The starting design is a nanobody that sits against a YcfA family protein from Pseudomonadota, using all three CDR loops and part of its framework.

Target: MYRVYKRYMNSADLIRELKKAGWMEVRSRGSHHIFRHPDHGHSVTVPHPKKGLGKGLVAAIRKQAGLK

Starting nanobody: QVQLQESGGGLVQPGGSLRLSCAASGFTVRNYPMYWVRQAPEKGLEWVSTIGKGDGDTYYKESVKGRFTVSRDNAKNTLYLQMNSLKPEDAAQYYCATMQDDPEGTVKLYRGQGTQVTVSS

Modelled complex:
Amino acid sequence: MYRVYKRYMNSADLIRELKKAGWMEVRSRGSHHIFRHPDHGHSVTVPHPKKGLGKGLVAAIRKQAGLK
Amino acid sequence: QVQLQESGGGLVQPGGSLRLSCAASGFTVRNYPMYWVRQAPEKGLEWVSTIGKGDGDTYYKESVKGRFTVSRDNAKNTLYLQMNSLKPEDAAQYYCATMQDDPEGTVKLYRGQGTQVTVSS
Repeated sequence: MYRVYKRYMNSADLIRELKKAGWMEVRSRGSHHIFRHPDHGHSVTVPHPKKGLGKGLVAAIRKQAGLK
Repeated sequence: QVQLQESGGGLVQPGGSLRLSCAASGFTVRNYPMYWVRQAPEKGLEWVSTIGKGDGDTYYKESVKGRFTVSRDNAKNTLYLQMNSLKPEDAAQYYCATMQDDPEGTVKLYRGQGTQVTVSS
């Protein structure tokens, strides 16, 4: 029996959540897409495209973006 | 050389509508994400809406979603914000904005002088 990991989030879904909260890509460097928001003084970086992001990375990015 | 000039503000009653305009020069608005932000007296800057570069999607702060519509006329290099069903809490100085990185990694928010929206009951 193979274990199926739940709660994968691909980078496109995470980027859509960021955009819905007002974060927009200002540049990319290789697979690293850099986002800014007018209310925040820091950048958020998302590896993209990526079909599955680890839960820890997703949680860190969401916290940086003020999403919980 | 980035210059932005907002217009179209005014006084409206609750439930009224306004259309804000943002004339841009020194850059092509189609090539950058563009923002509407607002600031009420003694409050910080508040994000309202974003339109992505190119034929990019639009995004809205939850409290204005369904009432405000951002759009762009690339031929006029102009950004718009259609505001319907205005509420007293929407009263603020409205700015259009873009963000640009410099080579040293500093991000600057470029905005115009703003246009005042007043909603009186």

With each chain numbered sequentially, the binder's framework Trp47 lies against target Ala21, Gly22, His37 and Pro38, with a backbone hydrogen bond to Asp39. CDR1 and CDR2 gather around target Met24, while CDR3 reaches Arg27 and Arg36. All structures here are computed, and every effect comes from comparing predicted interfaces, not from measurement. Each mutant is built on the best design so far, the parent sequence.

The first swap, p.Gly105Asp, replaces a CDR3 glycine that just grazes target Arg27. It leaves the nanobody a predicted binder of about equal strength. The aspartate forms a salt bridge with Arg27, perhaps too exposed to solvent to add much.

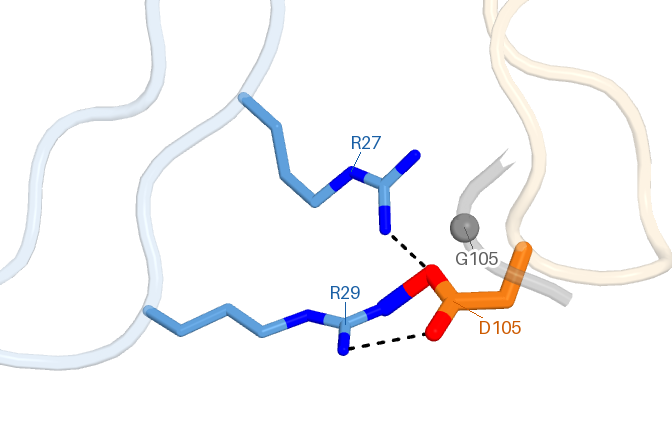
The p.Gly105Asp site, old binder laid onto the new pose, with the old residue gray, the new orange, and target Arg27 and Arg29 blue. These views use one predicted model apiece and draw its polar contacts as dashes; a bond that most other predictions lack is treated as absent in the text.

In CDR2, Tyr59 rests on target Lys19, Lys20 and Met24. Carrying p.Tyr59Leu, the binder forms a weaker predicted interaction than the parent sequence. The mutant cannot be placed reliably, but leucine plausibly offers the lysine stems less surface than a flat ring does.

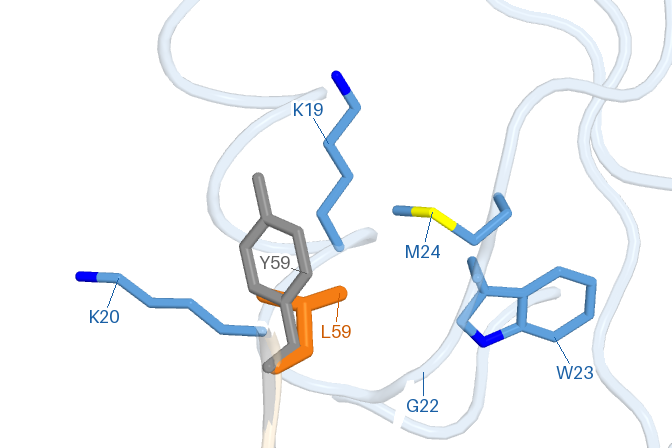
The p.Tyr59Leu mutant laid onto the earlier pose, beside target Lys19, Lys20 and Met24.

The swap p.Leu109Lys alters a CDR3 leucine with no consistent target contact. Next to the parent sequence, this mutant is predicted to bind about equally well. The lysine comes near target Arg36, and may be flexible enough to soften the repulsion.

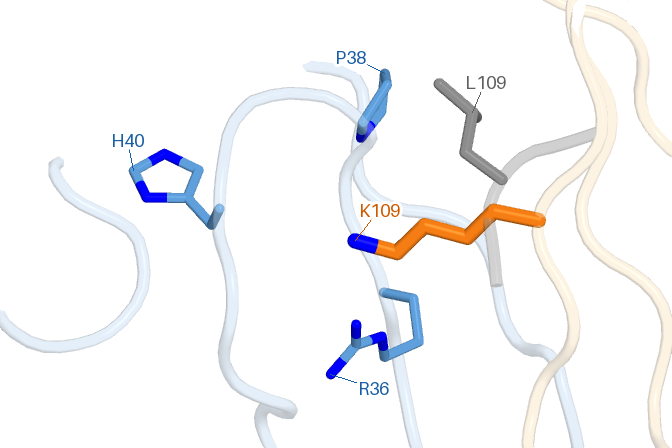
The p.Leu109Lys site with target Arg36, Pro38 and His40.

In CDR1, p.Tyr35Asn removes a ring that touches target Met24 and Pro38. Modeling suggests that the binder retains its affinity. Asparagine keeps only the Pro38 contact, so the large ring seems to bring little net benefit.

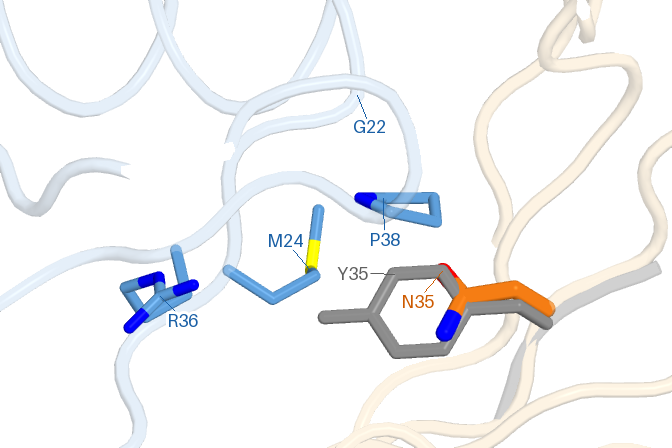
The p.Tyr35Asn site with target Met24 and Pro38.

The next mutant combines p.Pro33Lys, p.Asp101Trp and p.Val107Trp. In CDR1, Pro33 touches target Met24; in CDR3, Asp101 pairs with target Arg27 and Val107 leans on Arg36. The swaps leave a far weaker predicted binder, with no dependable pose. A lost salt bridge, added bulk or extra positive charge near a basic surface could each contribute.

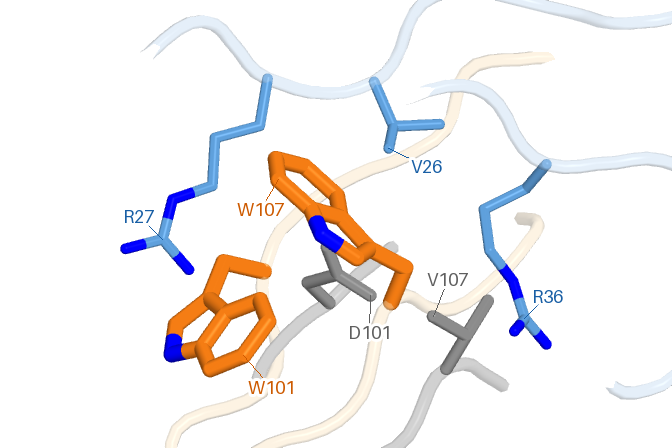
The p.Val107Trp and p.Asp101Trp sites with target Val26, Arg27 and Arg36.

Met99 of CDR3 lies against target Arg36, His37 and Pro38. With p.Met99Thr, the modelled interaction is weaker than that of the parent sequence. Its geometry is uncertain, though a short, polar threonine probably cannot span the same patch.

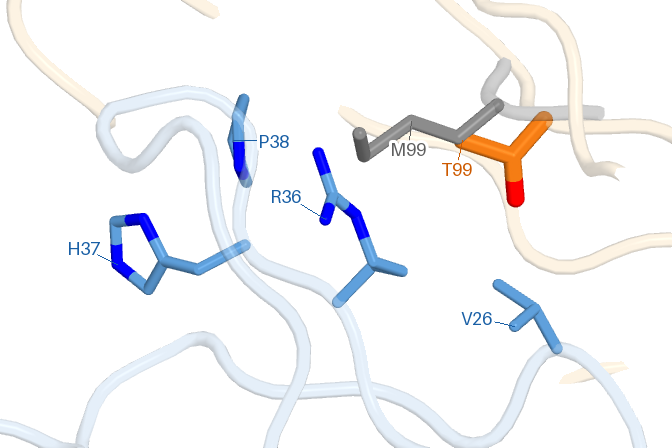
The p.Met99Thr mutant laid onto the earlier pose, beside target Arg36, His37 and Pro38.

The swap p.Tyr59Ile puts a branched side chain where the binder's ring covers target Lys19, Lys20 and Met24. This mutant is predicted to bind worse than the parent sequence. No clear pose emerges, but hydrophobicity alone seems insufficient here.

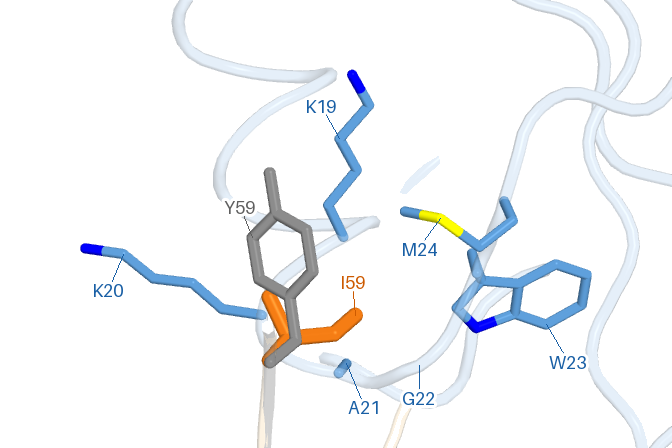
The p.Tyr59Ile mutant laid onto the earlier pose, beside target Lys19, Lys20 and Met24.

With p.Tyr59Val, a smaller residue takes the place of that same ring. Modeling suggests that the binder loses affinity, and its placement is unresolved. All three aliphatic replacements may lack the reach and flat face of tyrosine.

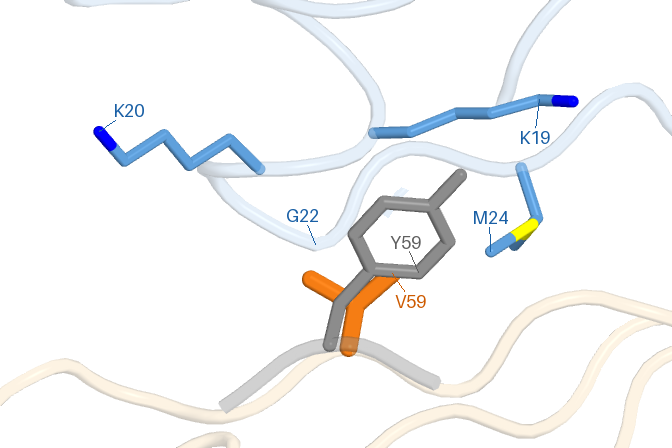
The p.Tyr59Val site with target Lys19, Lys20 and Met24.

Next come p.Arg30Gly in CDR1, p.Gly52Asp in CDR2 and p.Gly105Arg in CDR3. Neither Arg30 nor Gly52 holds a steady contact, and Gly105 only brushes target Arg27. Together the swaps make a stronger predicted binder, which becomes the parent sequence. Asp52 forms a salt bridge with target Lys19 and touches Met24, Gly30 makes no lasting contact, and Arg105 sits near the like charges of target Arg27 and Arg29. The salt bridge is an attractive explanation, but no swap is tested alone.

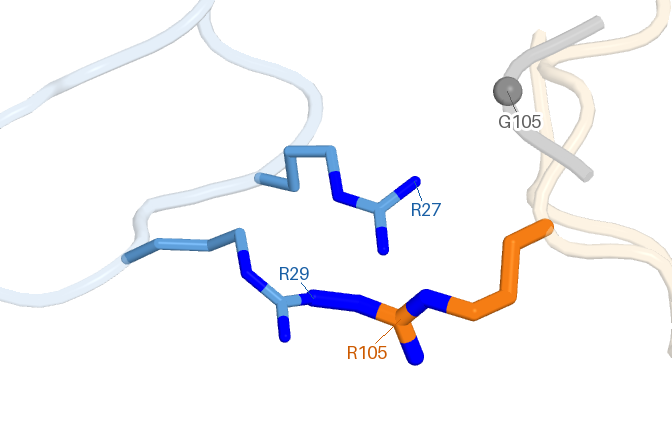
The p.Gly105Arg site, old binder laid onto the new pose, with target Arg27 and Arg29.

Another mutant joins p.Thr50Tyr, p.Tyr59Phe and p.Arg105Tyr. Thr50 of CDR2 touches target Met24, Tyr59 covers Met24 and the two lysines, and Arg105 neighbors target Arg27 and Arg29. The computed interaction is far weaker than that of the parent sequence, with no trustworthy pose. Crowding by Tyr50 is possible, and the cost of losing the Tyr59 hydroxyl cannot be separated out.

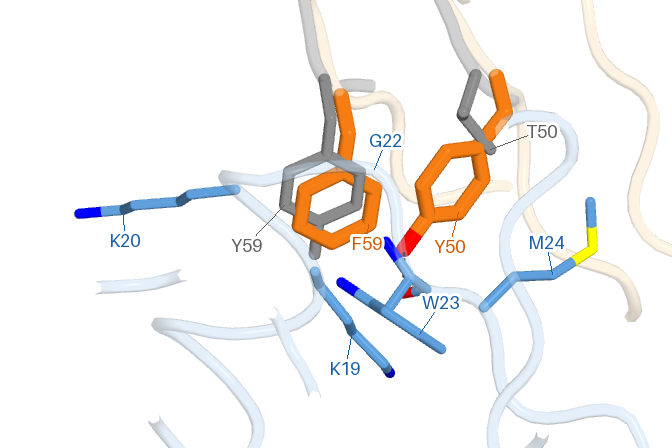
The p.Thr50Tyr and p.Tyr59Phe sites with target Lys19, Lys20 and Met24.

The swap p.Tyr35Val trims the CDR1 side chain lying on target Met24 and Pro38. Next to the parent sequence, this mutant is predicted to bind better, and it is carried forward. Val35 touches only Met24, which loses its contacts with binder Thr50, Asp52 and Tyr59. Since asparagine was neutral, a side chain both small and nonpolar may seat best here, though the contacts alone do not explain the gain.

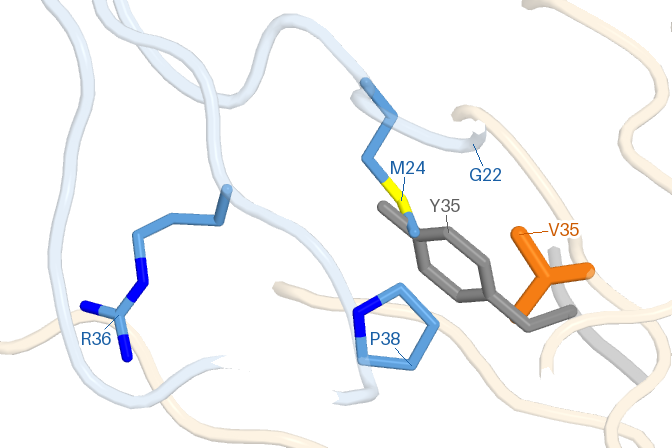
The p.Tyr35Val site with target Met24 and Pro38.

The binder now has Val35 on target Met24, Asp52 paired with Lys19, and Met99 on Met24, Val26 and Arg36. Upon p.Val35Leu, p.Asp52Arg and p.Met99Phe, modeling suggests a large loss of affinity. Leu35 adds target Pro38, Phe99 adds His37 and Pro38, Thr50 regains Met24, and Val107 gains a backbone hydrogen bond to Arg36. Arg52, however, puts a positive charge beside target Lys19, which may outweigh all of that.

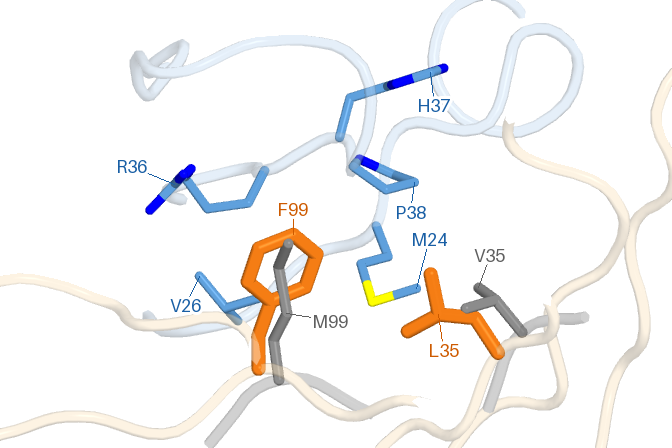
The p.Met99Phe and p.Val35Leu sites with target Met24, Val26, Arg36, His37 and Pro38.

The swaps p.Pro33Tyr, p.Asp52Gln and p.Tyr59Gln replace the proline on target Met24, the partner of Lys19, and the ring over Lys19 and Lys20. They leave a far weaker predicted binder. Tyr33 touches target Met24 and Glu25, hydrogen bonding to the latter's backbone, while binder Val35 and Thr50 pick up Pro38 and Met24, respectively. Gln59 still meets both lysines, but Gln52 merely skims target Trp23. The added contacts apparently cannot make up for the salt bridge and the ring.

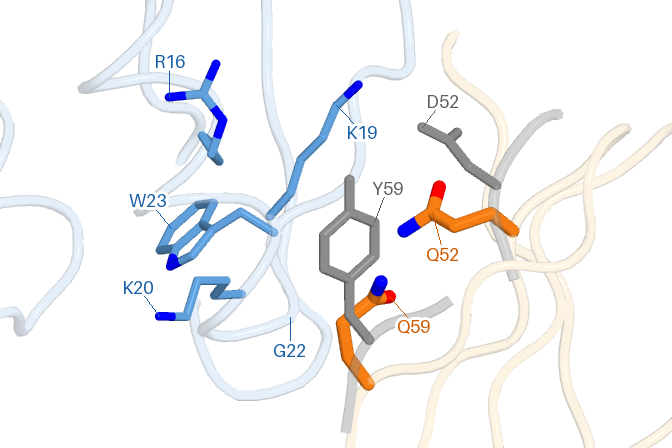
The p.Tyr59Gln and p.Asp52Gln sites with target Lys19, Lys20 and Trp23.

Lys53 of CDR2 has no regular partner, whereas binder Asp101 pairs with target Arg27 and Val107 rests on Val26 and Arg36. Carrying p.Lys53Asp, p.Asp101Leu and p.Val107Gln, the binder forms a weaker predicted interaction than the parent sequence. None of the new residues engages the target steadily, although binder Asp52 gains packing against Lys19 and Gln100 against Val26. The lost CDR3 contacts are the likely cost.

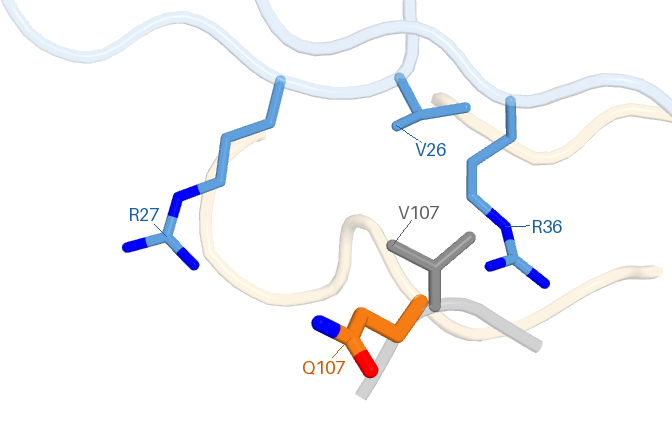
The p.Val107Gln site with target Val26, Arg27 and Arg36.

On its own, p.Val107Pro changes that same valine over target Val26 and Arg36. The mutant is expected to bind about as well as the parent sequence. Proline keeps both contacts, presumably because it is similarly compact and nonpolar.

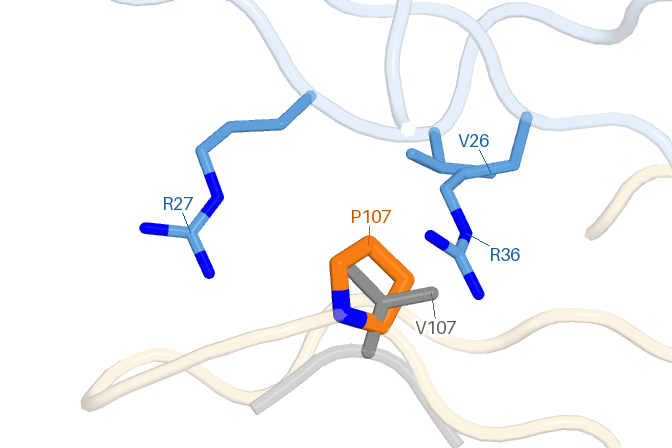
The p.Val107Pro site with target Val26, Arg27 and Arg36.

The single swap p.Met99Phe replaces the CDR3 methionine on target Met24, Val26 and Arg36. Modeling suggests that the binder gains affinity, and this becomes the parent sequence. The ring keeps those contacts and extends to His37 and Pro38, probably filling the patch more fully. The loss in the earlier triple mutant containing Phe99 therefore points toward Arg52, Leu35 or the combination.

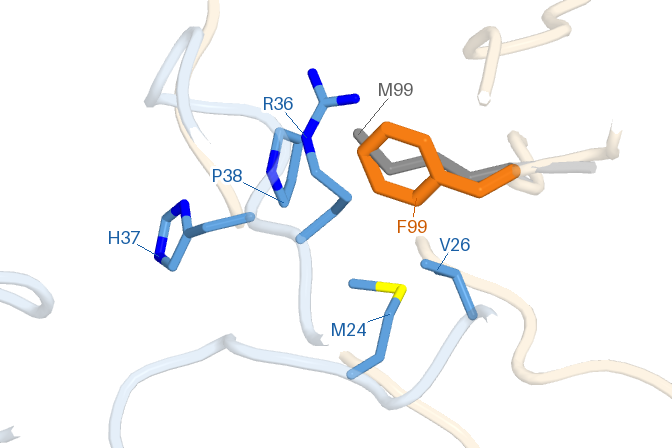
The p.Met99Phe site with target Met24, Val26, Arg36, His37 and Pro38.

Binder Arg105 now lies near target Arg29, and p.Arg105Lys leaves an about equally good predicted binder. Lysine avoids that like charge and only grazes Arg27, suggesting that the repulsion matters little.

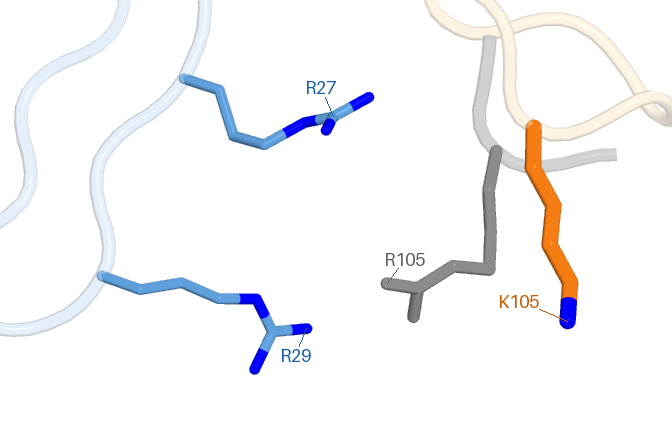
The p.Arg105Lys site with target Arg27 and Arg29.

Next door in CDR3, Thr106 makes glancing contact with target Arg27. With p.Thr106Ser, the computed interaction roughly matches that of the parent sequence. Serine has no stable contact, and binder Arg105 no longer sits by target Arg29. This stretch of loop appears peripheral.

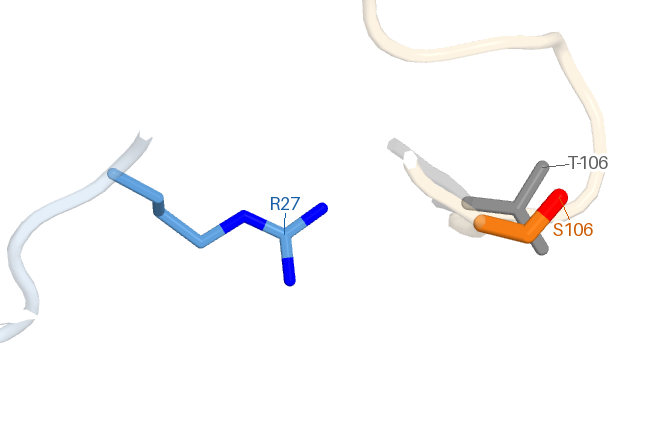
The p.Thr106Ser site with target Arg27.

In the Phe99 background, p.Val107Pro replaces a valine that touches target Val26 and makes a backbone hydrogen bond to Arg36. The mutant is predicted to bind about as well as the parent sequence, which stays unchanged. Proline preserves both interactions and also meets Arg27, so either compact residue seems to serve.

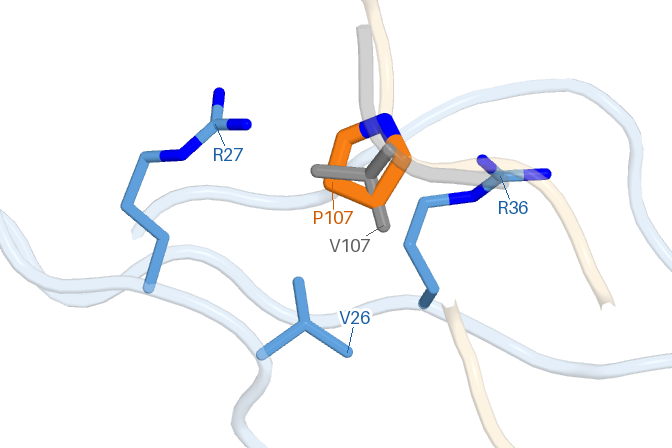
The p.Val107Pro swap beside target Val26, Arg27 and Arg36.

The best design overall carries p.Arg30Gly, p.Tyr35Val, p.Gly52Asp, p.Met99Phe and p.Gly105Arg. It is predicted to bind far better than the start, through a confidently modelled interface.

Its sequence: QVQLQESGGGLVQPGGSLRLSCAASGFTVGNYPMVWVRQAPEKGLEWVSTIDKGDGDTYYKESVKGRFTVSRDNAKNTLYLQMNSLKPEDAAQYYCATFQDDPERTVKLYRGQGTQVTVSS

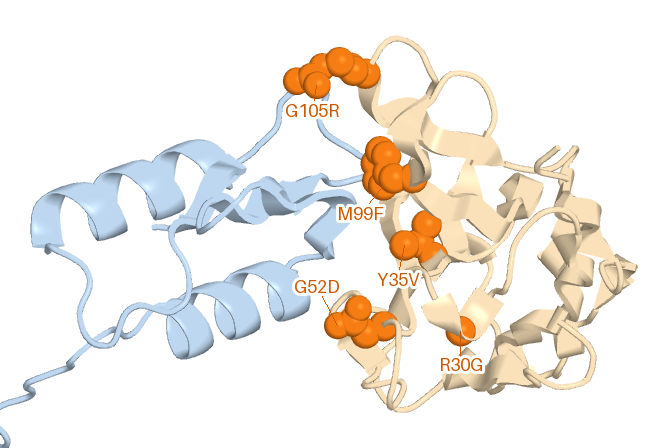
The whole complex, target pale blue and binder pale orange, with side chains that differ from the start as orange spheres.

For this target, the predictions favor a nonpolar center over Met24, Val26 and Pro38, flanked by acids that meet its basic residues. On the binder, that means a broad phenylalanine at 99, a small valine at 35, and valine or proline at 107. Tyr59 covers the target's helical Lys19 and Lys20. Binder Asp52 and Asp101 pair with target Lys19 and Arg27, and Pro33 rests on Met24, though these three positions were changed only alongside others. Framework Val37 and Trp47 hold the target's loop around Pro38 and were never varied.

The predictions disfavor aliphatic residues at binder position 59, threonine at 99, and combinations that give up either salt bridge, even when they add contacts elsewhere. The combination placing tyrosine at 50 also fares poorly, while positions 105, 106 and 109 appear indifferent to the single swaps tried.